The target is a MaoC-like domain-containing protein from Planococcaceae. Its site combines a helical surface with an adjacent strand, and the binder is an 84-residue minibinder. All structures and binding effects described here are computed predictions, not measurements.

Target sequence: MLAFEYQKTPINHEYKTFFELEEGFVKSYLRSIGLKEDNKKIPSSIFAIYNFWNSTMGNPVPGTIHLKQKMENLLEPQIGDNFEVTITIKDKFRKKERDYLVFETEFHKDGKLYCKETTTYLWGFANGN

Starting binder: DEDELFRLLRRAMKRLKKPRKISDDEYELAIPVPASYGFAAKIVAAVVAAATADARGARKYEMSDIGPDPDDPDVIRVRLRILD

Predicted starting complex, target first:
């Protein structure tokens, strides 16, 4: 999978990968937020810790600012779920000499949408001298 | 490194103060994680998600105005809006 390049990677380009809720991972998450490790209900907040930069798109350029993030949680996950993750470049635009970047991340299992995340960045902004 | 992420998340959750209410659907959170940490953005997202899901049952929300506290380098402030 090729890394994201702001100038070259087009709007509507998709990155596809997986996010698996392995038992050990889920137990560590539950403990971290103050729930019992044997809690049967897995909160949808677990989708927020998926980090597509490390495994899918490379790293943001230095100075990139995480400006906004919207979360829409539709269905509750379970231990052992393996989500198909689609990350889409929804928009890139320049406004007042600032480079904006919008991603949409969807988590699907068995044809059903569990979570949609929309993240807005100012790309390379703080490193501009 | 997942172990570092979860350690920092647990620390932030244990030290998290009650969100400050701004309006009927807006809150401000002061998240005890330094902006210099490599996982800071993910910890902020997870803390907001956990506090929202657990405390309010909200399924749709947006965080914005994310940045370091001007008076405390170990804290990130974020604006939360409930959308449902």
């Amino acid at each position: 999978m090729l890394a994201f390049e702001y100038q070259k990677t087009p709007i509507n380009h998709e990155y596809k990968t997986f996010f698996e809720l392995e038992e050990g991972f889920v137990k560590s998450y539950l403990r971290s937020i103050g729930l019992k490790e044997d809690n049967k209900k897995i909160p949808s907040s677990i989708f927020a810790i998926y980090n597509f930069w490390n495994s899918t798109m490379g790293n943001p350029v230095p100075g990139t600012i995480h400006l906004k993030q919207k979360m829409e949680n539709l269905l509750e996950p379970q231990i052992g779920d393996n989500f198909e993750v689609t990350i889409t470049i929804k928009d890139k635009f320049r406004k007042k000499e600032r480079d904006y970047l919008v991603f949409e991340t969807e988590f699907h299992k068995d044809g059903k949408l569990y979570c949609k995340e929309t993240t807005t960045y100012l790309w390379g902004f703080a490193n501009g001298n | 490194d997942e172990d570092e992420l979860f350690r920092l998340l647990r620390r932030a959750m244990k030290r998290l103060k009650k969100p400050r209410k701004i309006s009927d659907d807006e809150y401000e959170l002061a998240i005890p994680v330094p902006a210099s940490y490599g996982f800071a953005a993910k910890i902020v997202a997870a803390v907001v998600a956990a506090a929202t899901a657990d405390a309010r049952g909200a399924r749709k929300y947006e965080m914005s105005d994310i940045g370091p506290d001007p008076d405390d380098p170990d804290v990130i402030r974020v604006r939360l809006r409930i959308l449902d």

At the start, the binder's first helix lies across target F25, Y29, S32 and I33, its second helix approaches target S45 and I49, and its third strand pairs with the backbone of target Q69 and M71.

Step 1 makes the changes F6K/A50Y. Binder F6, in the first helix, nestles among target F25, S28, Y29, S32 and I49, while A50, in the second, touches target I33. With these changes, the target is predicted to find the binder a looser partner. K6 hydrogen-bonds to target S28 but leaves the hydrophobic residues, and Y50 reaches target P43. Losing the aromatic packing probably hurts, although the tyrosine may share the blame.

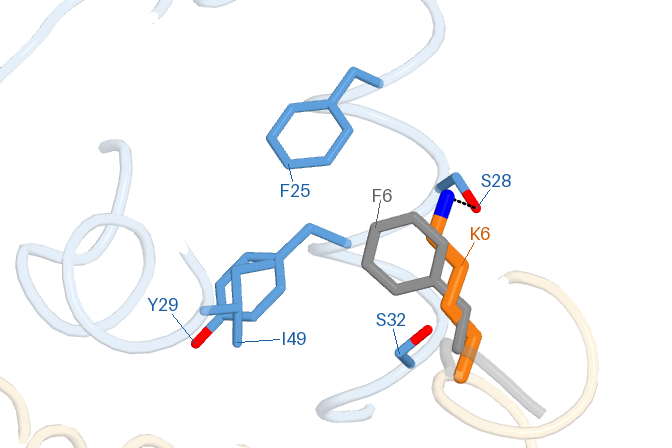
F6K beside target F25, S28, Y29, S32 and I49, with the old side chain gray, the new one orange and target residues blue. Here and below, any dashes link polar atoms that lie close in one sampled model; the description keeps to bonds found in a majority of the models.

Step 2, F6V/Y61E, changes the same phenylalanine along with strand residue Y61, which pairs with and rests against target M71. Relative to the running best, the pair is likely very detrimental to binding. V6 touches only target S28, whereas E61 keeps both kinds of contact with target M71. Valine appears too short to span the hydrophobic patch, though its effect is not isolated.

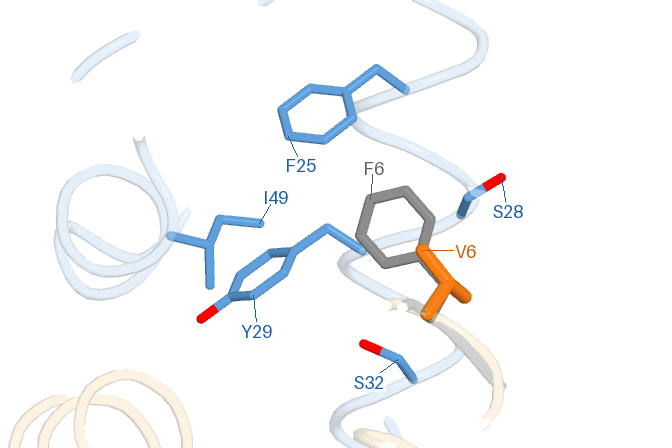
F6V with target F25, S28, Y29, S32 and I49.

Step 3 is D54E/R59K. Binder D54, in the second helix, has no stable partner, and loop residue R59 forms a backbone hydrogen bond with target N73 and a salt bridge with E76. Predicted affinity improves, and this becomes the running best. E54 hydrogen-bonds to the backbone of target S44 and S45 and to the S45 side chain, while K59 keeps only the backbone bond. The binder shifts, bringing its V47 against target Y29, A48 and I49. Glutamate's extra methylene plausibly lets the carboxylate reach backbone groups that aspartate cannot.

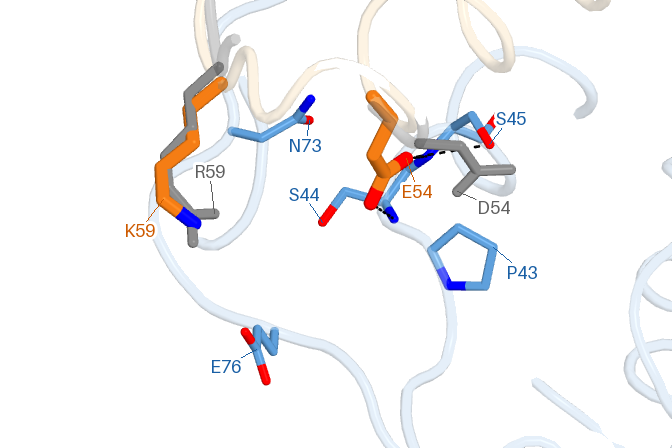
D54E/R59K with target P43, S44, S45, N73 and E76.

Step 4, L9Y/E54S, alters that glutamate and first-helix L9, which lies against target Y29, S32 and I33. Benchmarked against the running best, the variant ranks far lower for predicted binding. Y9 keeps the same neighbors, but S54 loses hold of the target, and the binder shifts again, giving up the V47 contacts. Serine, like aspartate, is probably too short here.

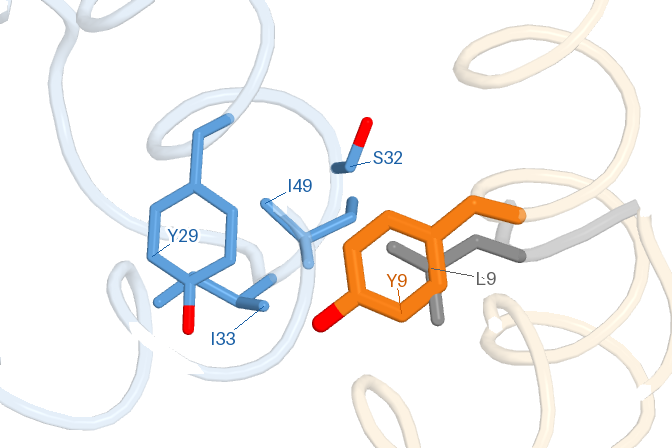
L9Y with target Y29, S32, I33 and I49.

Step 5 brings A46S/V47K to the second helix. Binder A46 grazes target H66 and Q69, and V47 sits against target Y29, A48 and I49. The variant is expected to bind much less tightly than the running best. S46 hydrogen-bonds to target Q69, and K47 to the backbone of target A48, but the Y29 contact disappears. Placing a charge in this hydrophobic patch likely costs more than the new bonds return.

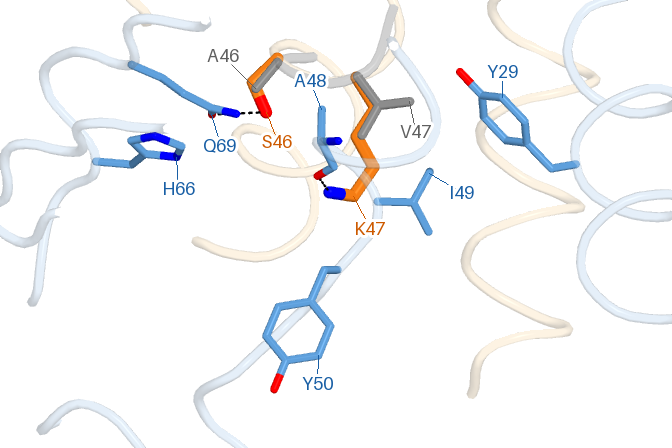
A46S/V47K with target Y29, A48, I49, H66 and Q69.

Step 6 is M13F/F39G. Binder M13, in the first helix, touches target I33, and F39, in the second, meets target P60 and Y121. For this binder, the pair greatly hinders modelled binding. Neither new residue holds a contact, and the binder moves so that its F6 leaves target F25, S28 and Y29. A rigid ring may fit poorly where methionine could bend, and glycine may loosen the helix.

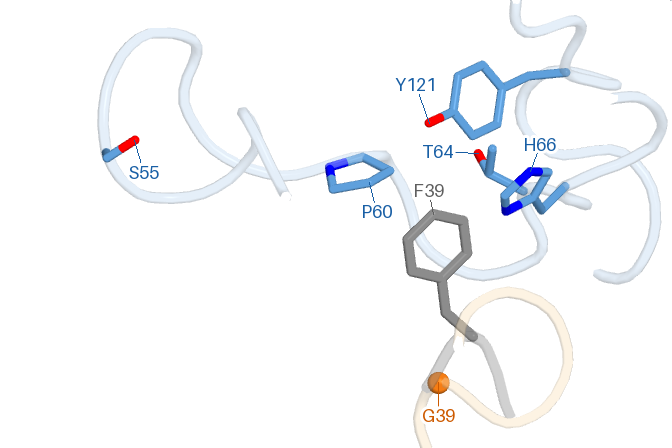
F39G with target P60, T64, H66 and Y121.

Step 7, A46R/M63R, changes the lightly engaged A46 and strand residue M63, which pairs with and leans on target Q69. The target is predicted to find this binder an essentially unchanged partner. R46 hydrogen-bonds to the backbone of target A48 and Y50, and R63 adds a bond to target Q69 while preserving the pairing. The cost of desolvating two arginines may offset those bonds.

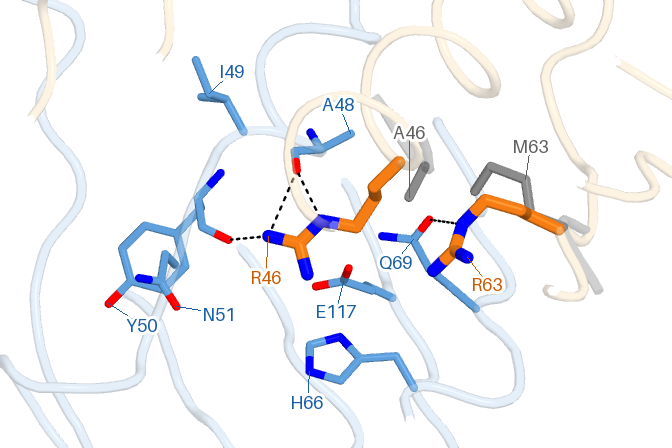
A46R/M63R with target A48, Y50, H66 and Q69.

Step 8 is D1L/I66L. Binder D1 has no lasting contact, while loop residue I66 touches target H66 and L67. The pair is predicted to be roughly neutral for binding. L1 brushes target N51 and N54, and L66 disengages as binder D65 settles against target L67. These peripheral side chains seem to contribute little.

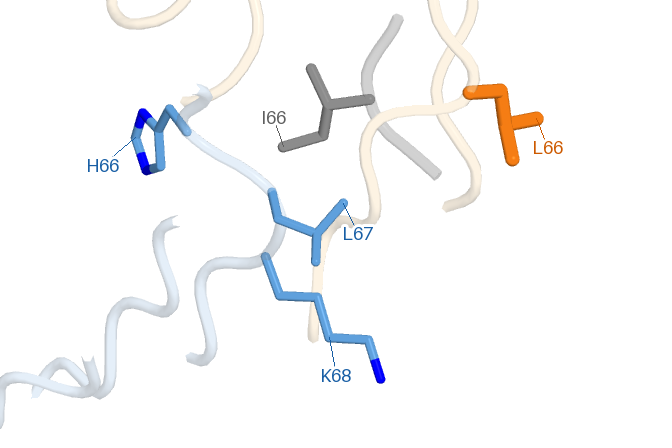
I66L with target H66, L67 and K68.

Step 9 makes A40R/A50V in the second helix, still on the D54E/R59K design. Binder A40 is clear of the target, and A50 now rests on target S45. Computed affinity diminishes versus the running best. R40 finds no partner, while V50 adds contacts with target A48 and M71. The contacts do not explain the loss, though a branched side chain may sit poorly in this helix.

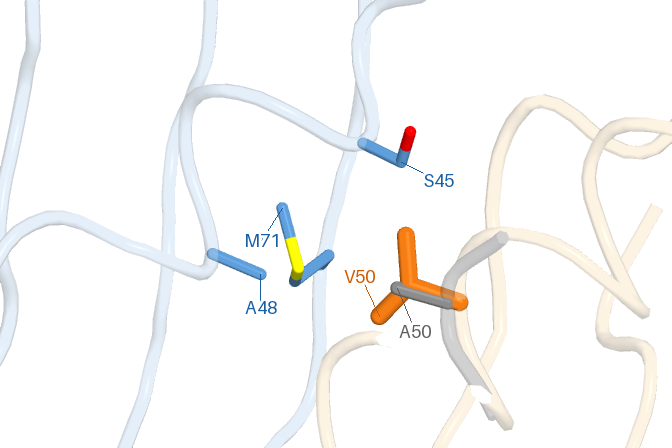
A50V with target S45, A48 and M71.

Step 10, K59H/L83A, changes two loop residues. Binder K59 pairs with the backbone of target N73, and L83 lies against target K70. Against the running best, the variant ranks lower for predicted binding. H59 keeps the backbone bond, but A83 no longer reaches the target, and binder V47 loses its packing. The leucine may help seat the binder, although histidine could also be responsible.

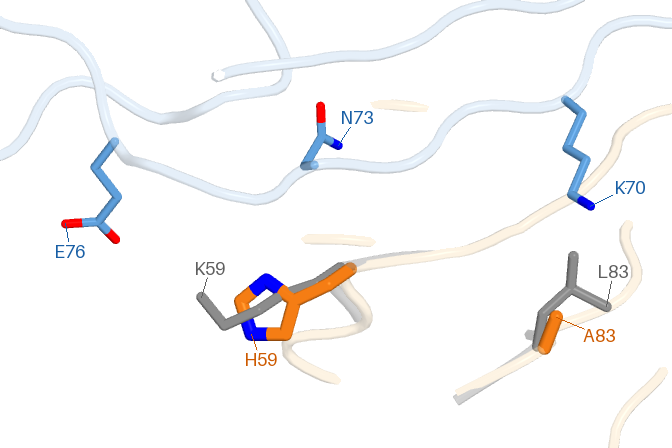
K59H/L83A with target K70, N73 and E76.

Step 11 is L9D/A50V. Binder L9 covers target Y29, S32 and I33, and A50 touches target S45. The variant is expected to bind far less tightly than the running best. D9 only skims target S32, while V50 meets target S45 and A48. The loss exceeds that in step 9, which shares A50V, suggesting that a carboxylate is a poor substitute for leucine on this nonpolar surface.

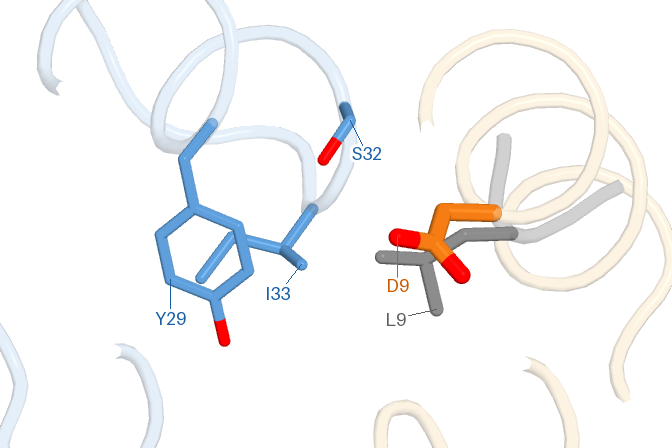
L9D with target Y29, S32 and I33.

Step 12, E2L/A50Y, changes first-helix E2, which touches target F25, and again the alanine beside target S45. For this binder, the pair hinders predicted binding. L2 keeps its contact, and Y50 reaches target A48, Q69 and M71, hydrogen-bonding to the Q69 backbone, while binder V47 loses target A48. Every variant enlarging position 50 has fared worse, which suggests limited room, though each carries a second change.

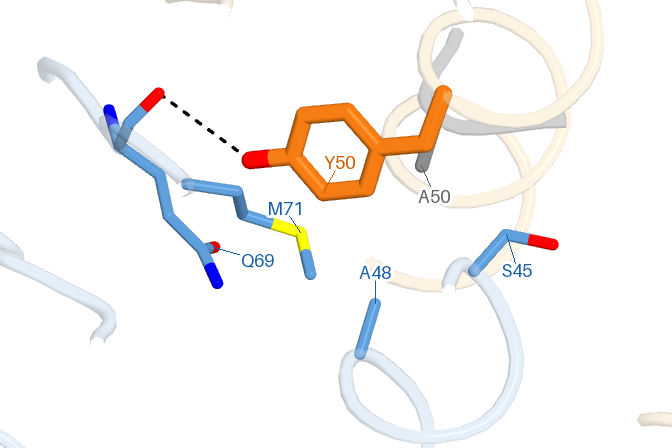
A50Y with target S45, A48, Q69 and M71.

Step 13 makes F39E/A51N in the second helix. Binder F39 rests against target P60 and Y121, and A51 just reaches target S45. The target is predicted to find this binder a tighter partner, and it becomes the running best. E39 makes only glancing contacts, while binder N51 hydrogen-bonds to target Y29 and S45 and touches I33. A longer polar side chain at 51 plausibly fills space that alanine leaves open, but neither change is tested alone. The ring at 39 appears dispensable.

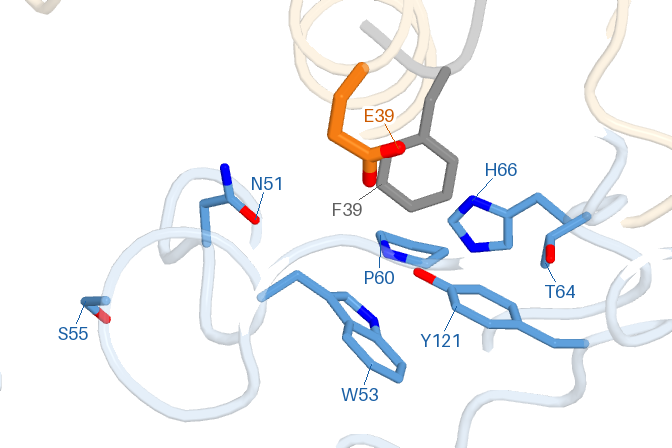
F39E with target N51, W53, P60 and Y121.

Step 14 is F6L/R10K, both in the first helix. Binder F6 occupies its hydrophobic patch, and R10 touches target S32 near the like-charged target R31. Relative to the running best, the pair is likely neutral for modelled binding. L6 retains target F25, S28 and Y29, and K10 keeps target S32 without the close approach to R31. Leucine seems to preserve packing that lysine and valine cannot.

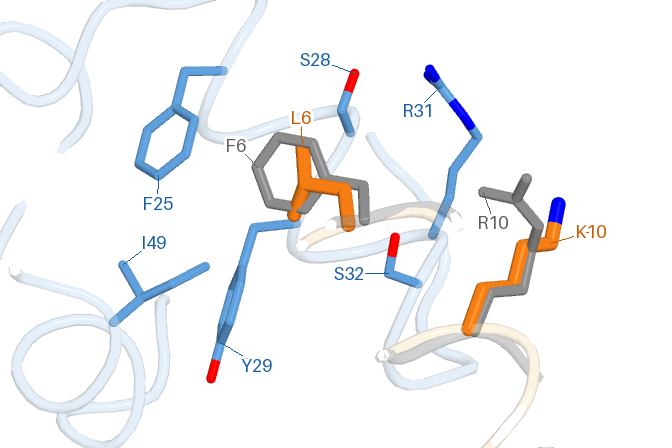
F6L/R10K with target F25, S28, Y29, R31 and S32.

Step 15 is A46V/M63I. Binder A46 grazes target Q69, while M63 pairs with that residue and lies against both it and target M71. The variant ranks about equally with the running best for predicted binding. V46 makes only faint contacts, and I63 loses the side-chain packing but keeps the backbone bond. Together with step 7, this suggests that position 63 works mainly through its backbone.

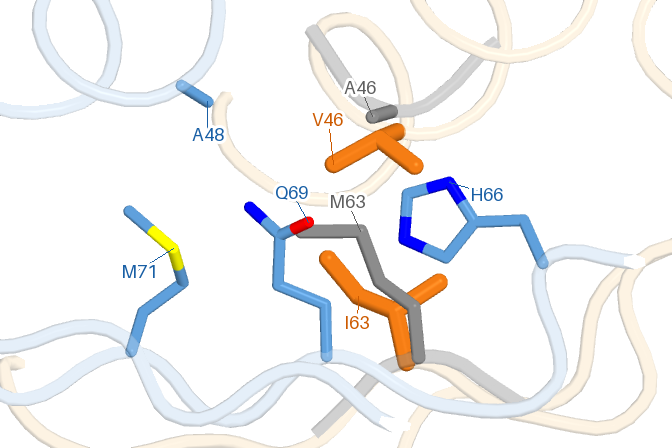
A46V/M63I with target A48, H66, Q69 and M71.

Step 16, L5R/F6L, changes first-helix L5, which touches target I49, and the neighboring phenylalanine in the hydrophobic patch. The variant is expected to bind about as well as the running best. R5 stays against target I49 and hydrogen-bonds to its backbone, while L6 contacts target F25, Y29 and I49. Arginine's aliphatic stem probably stands in for leucine at position 5.

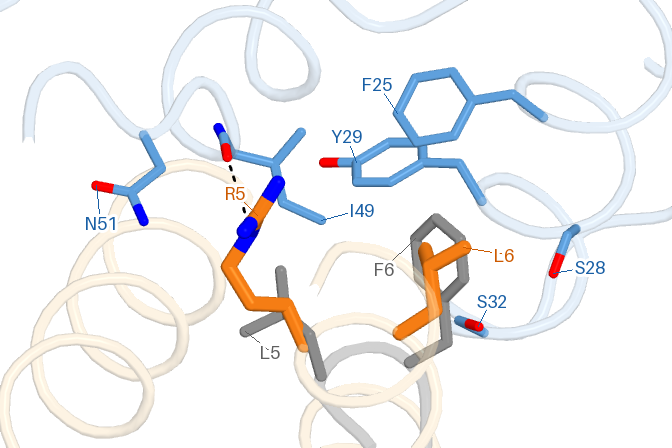
L5R/F6L with target F25, Y29, S32 and I49.

Step 17 is A46V/N51R. Binder A46 lies at the fringe of target Q69, and binder N51 hydrogen-bonds to target Y29 and S45 while touching I33. Predicted affinity is roughly retained. V46 again makes little contact, and R51 loses both hydrogen bonds but keeps target I33, as binder E54 regains a bond to target S45. Reaching I33 may therefore matter more than asparagine's particular bonds.

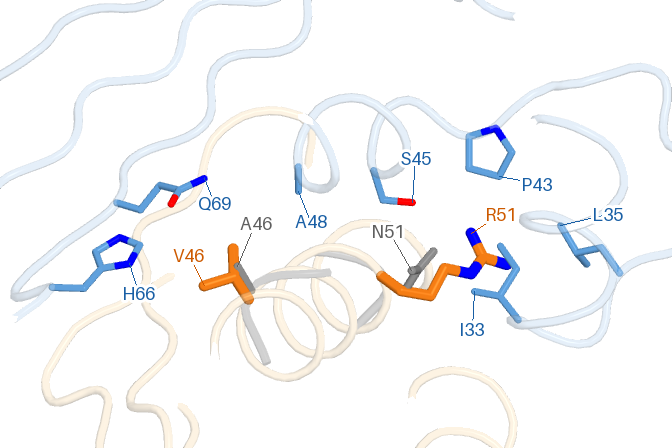
A46V/N51R with target I33, S45, A48, H66 and Q69.

Step 18 makes Y61E/E62M in the third strand. Binder Y61 pairs with and rests on target M71 and hydrogen-bonds to N73, while E62 touches target K70. For this binder, the pair hinders computed binding. M62 takes over the pairing with target M71, and E61 forms a salt bridge with target K70 close to the like-charged E72. Binder N51 also loses its hydrogen bonds. The strand appears to slip by one residue, disturbing the helix contacts too.

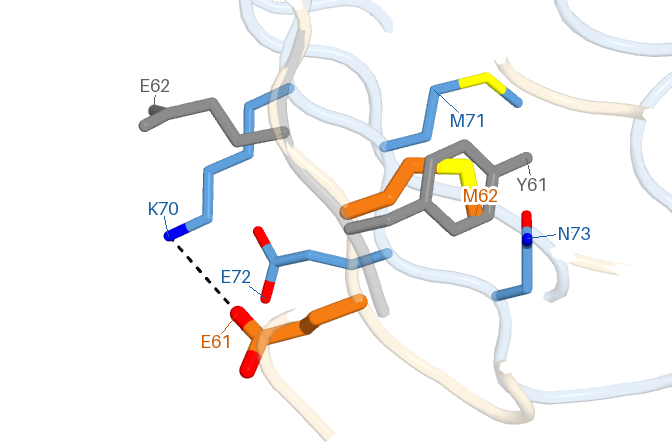
Y61E/E62M with target K70, M71, E72 and N73, the old binder laid onto the new pose.

The best design overall comes from step 13. It carries F39E/A51N/D54E/R59K and is predicted to bind better than the start, with a confidently modelled interface.

Final binder: DEDELFRLLRRAMKRLKKPRKISDDEYELAIPVPASYGEAAKIVAAVVAANTAEARGAKKYEMSDIGPDPDDPDVIRVRLRILD

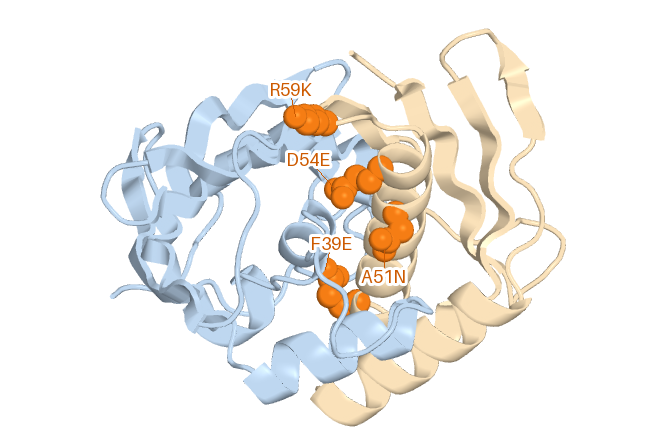
The whole final complex, with the target pale blue, the binder pale orange and side chains that differ from the start as orange spheres.

The predictions favor a binder that covers target F25, Y29, I33 and I49 with hydrophobic side chains: phenylalanine or leucine at binder position 6, leucine at 9, methionine at 13 and valine at 47. Beside that patch, they favor glutamate at 54, long enough to reach the backbone of target S44 and S45, and asparagine or arginine at 51, reaching target I33. The binder's third strand is best kept in register with target Q69 and M71, with tyrosine at 61, while binder positions 5, 46, 63 and 66 tolerate some variety.

Because the changes come in pairs, these assignments remain inferences. The predictions argue against lysine or valine at binder position 6, aspartate at 9, lysine at 47, glycine at 39, added bulk at 50, short side chains at 54 or 83, and glutamate at 61. They give no reason to trade hydrophobic packing or strand register for extra hydrogen bonds.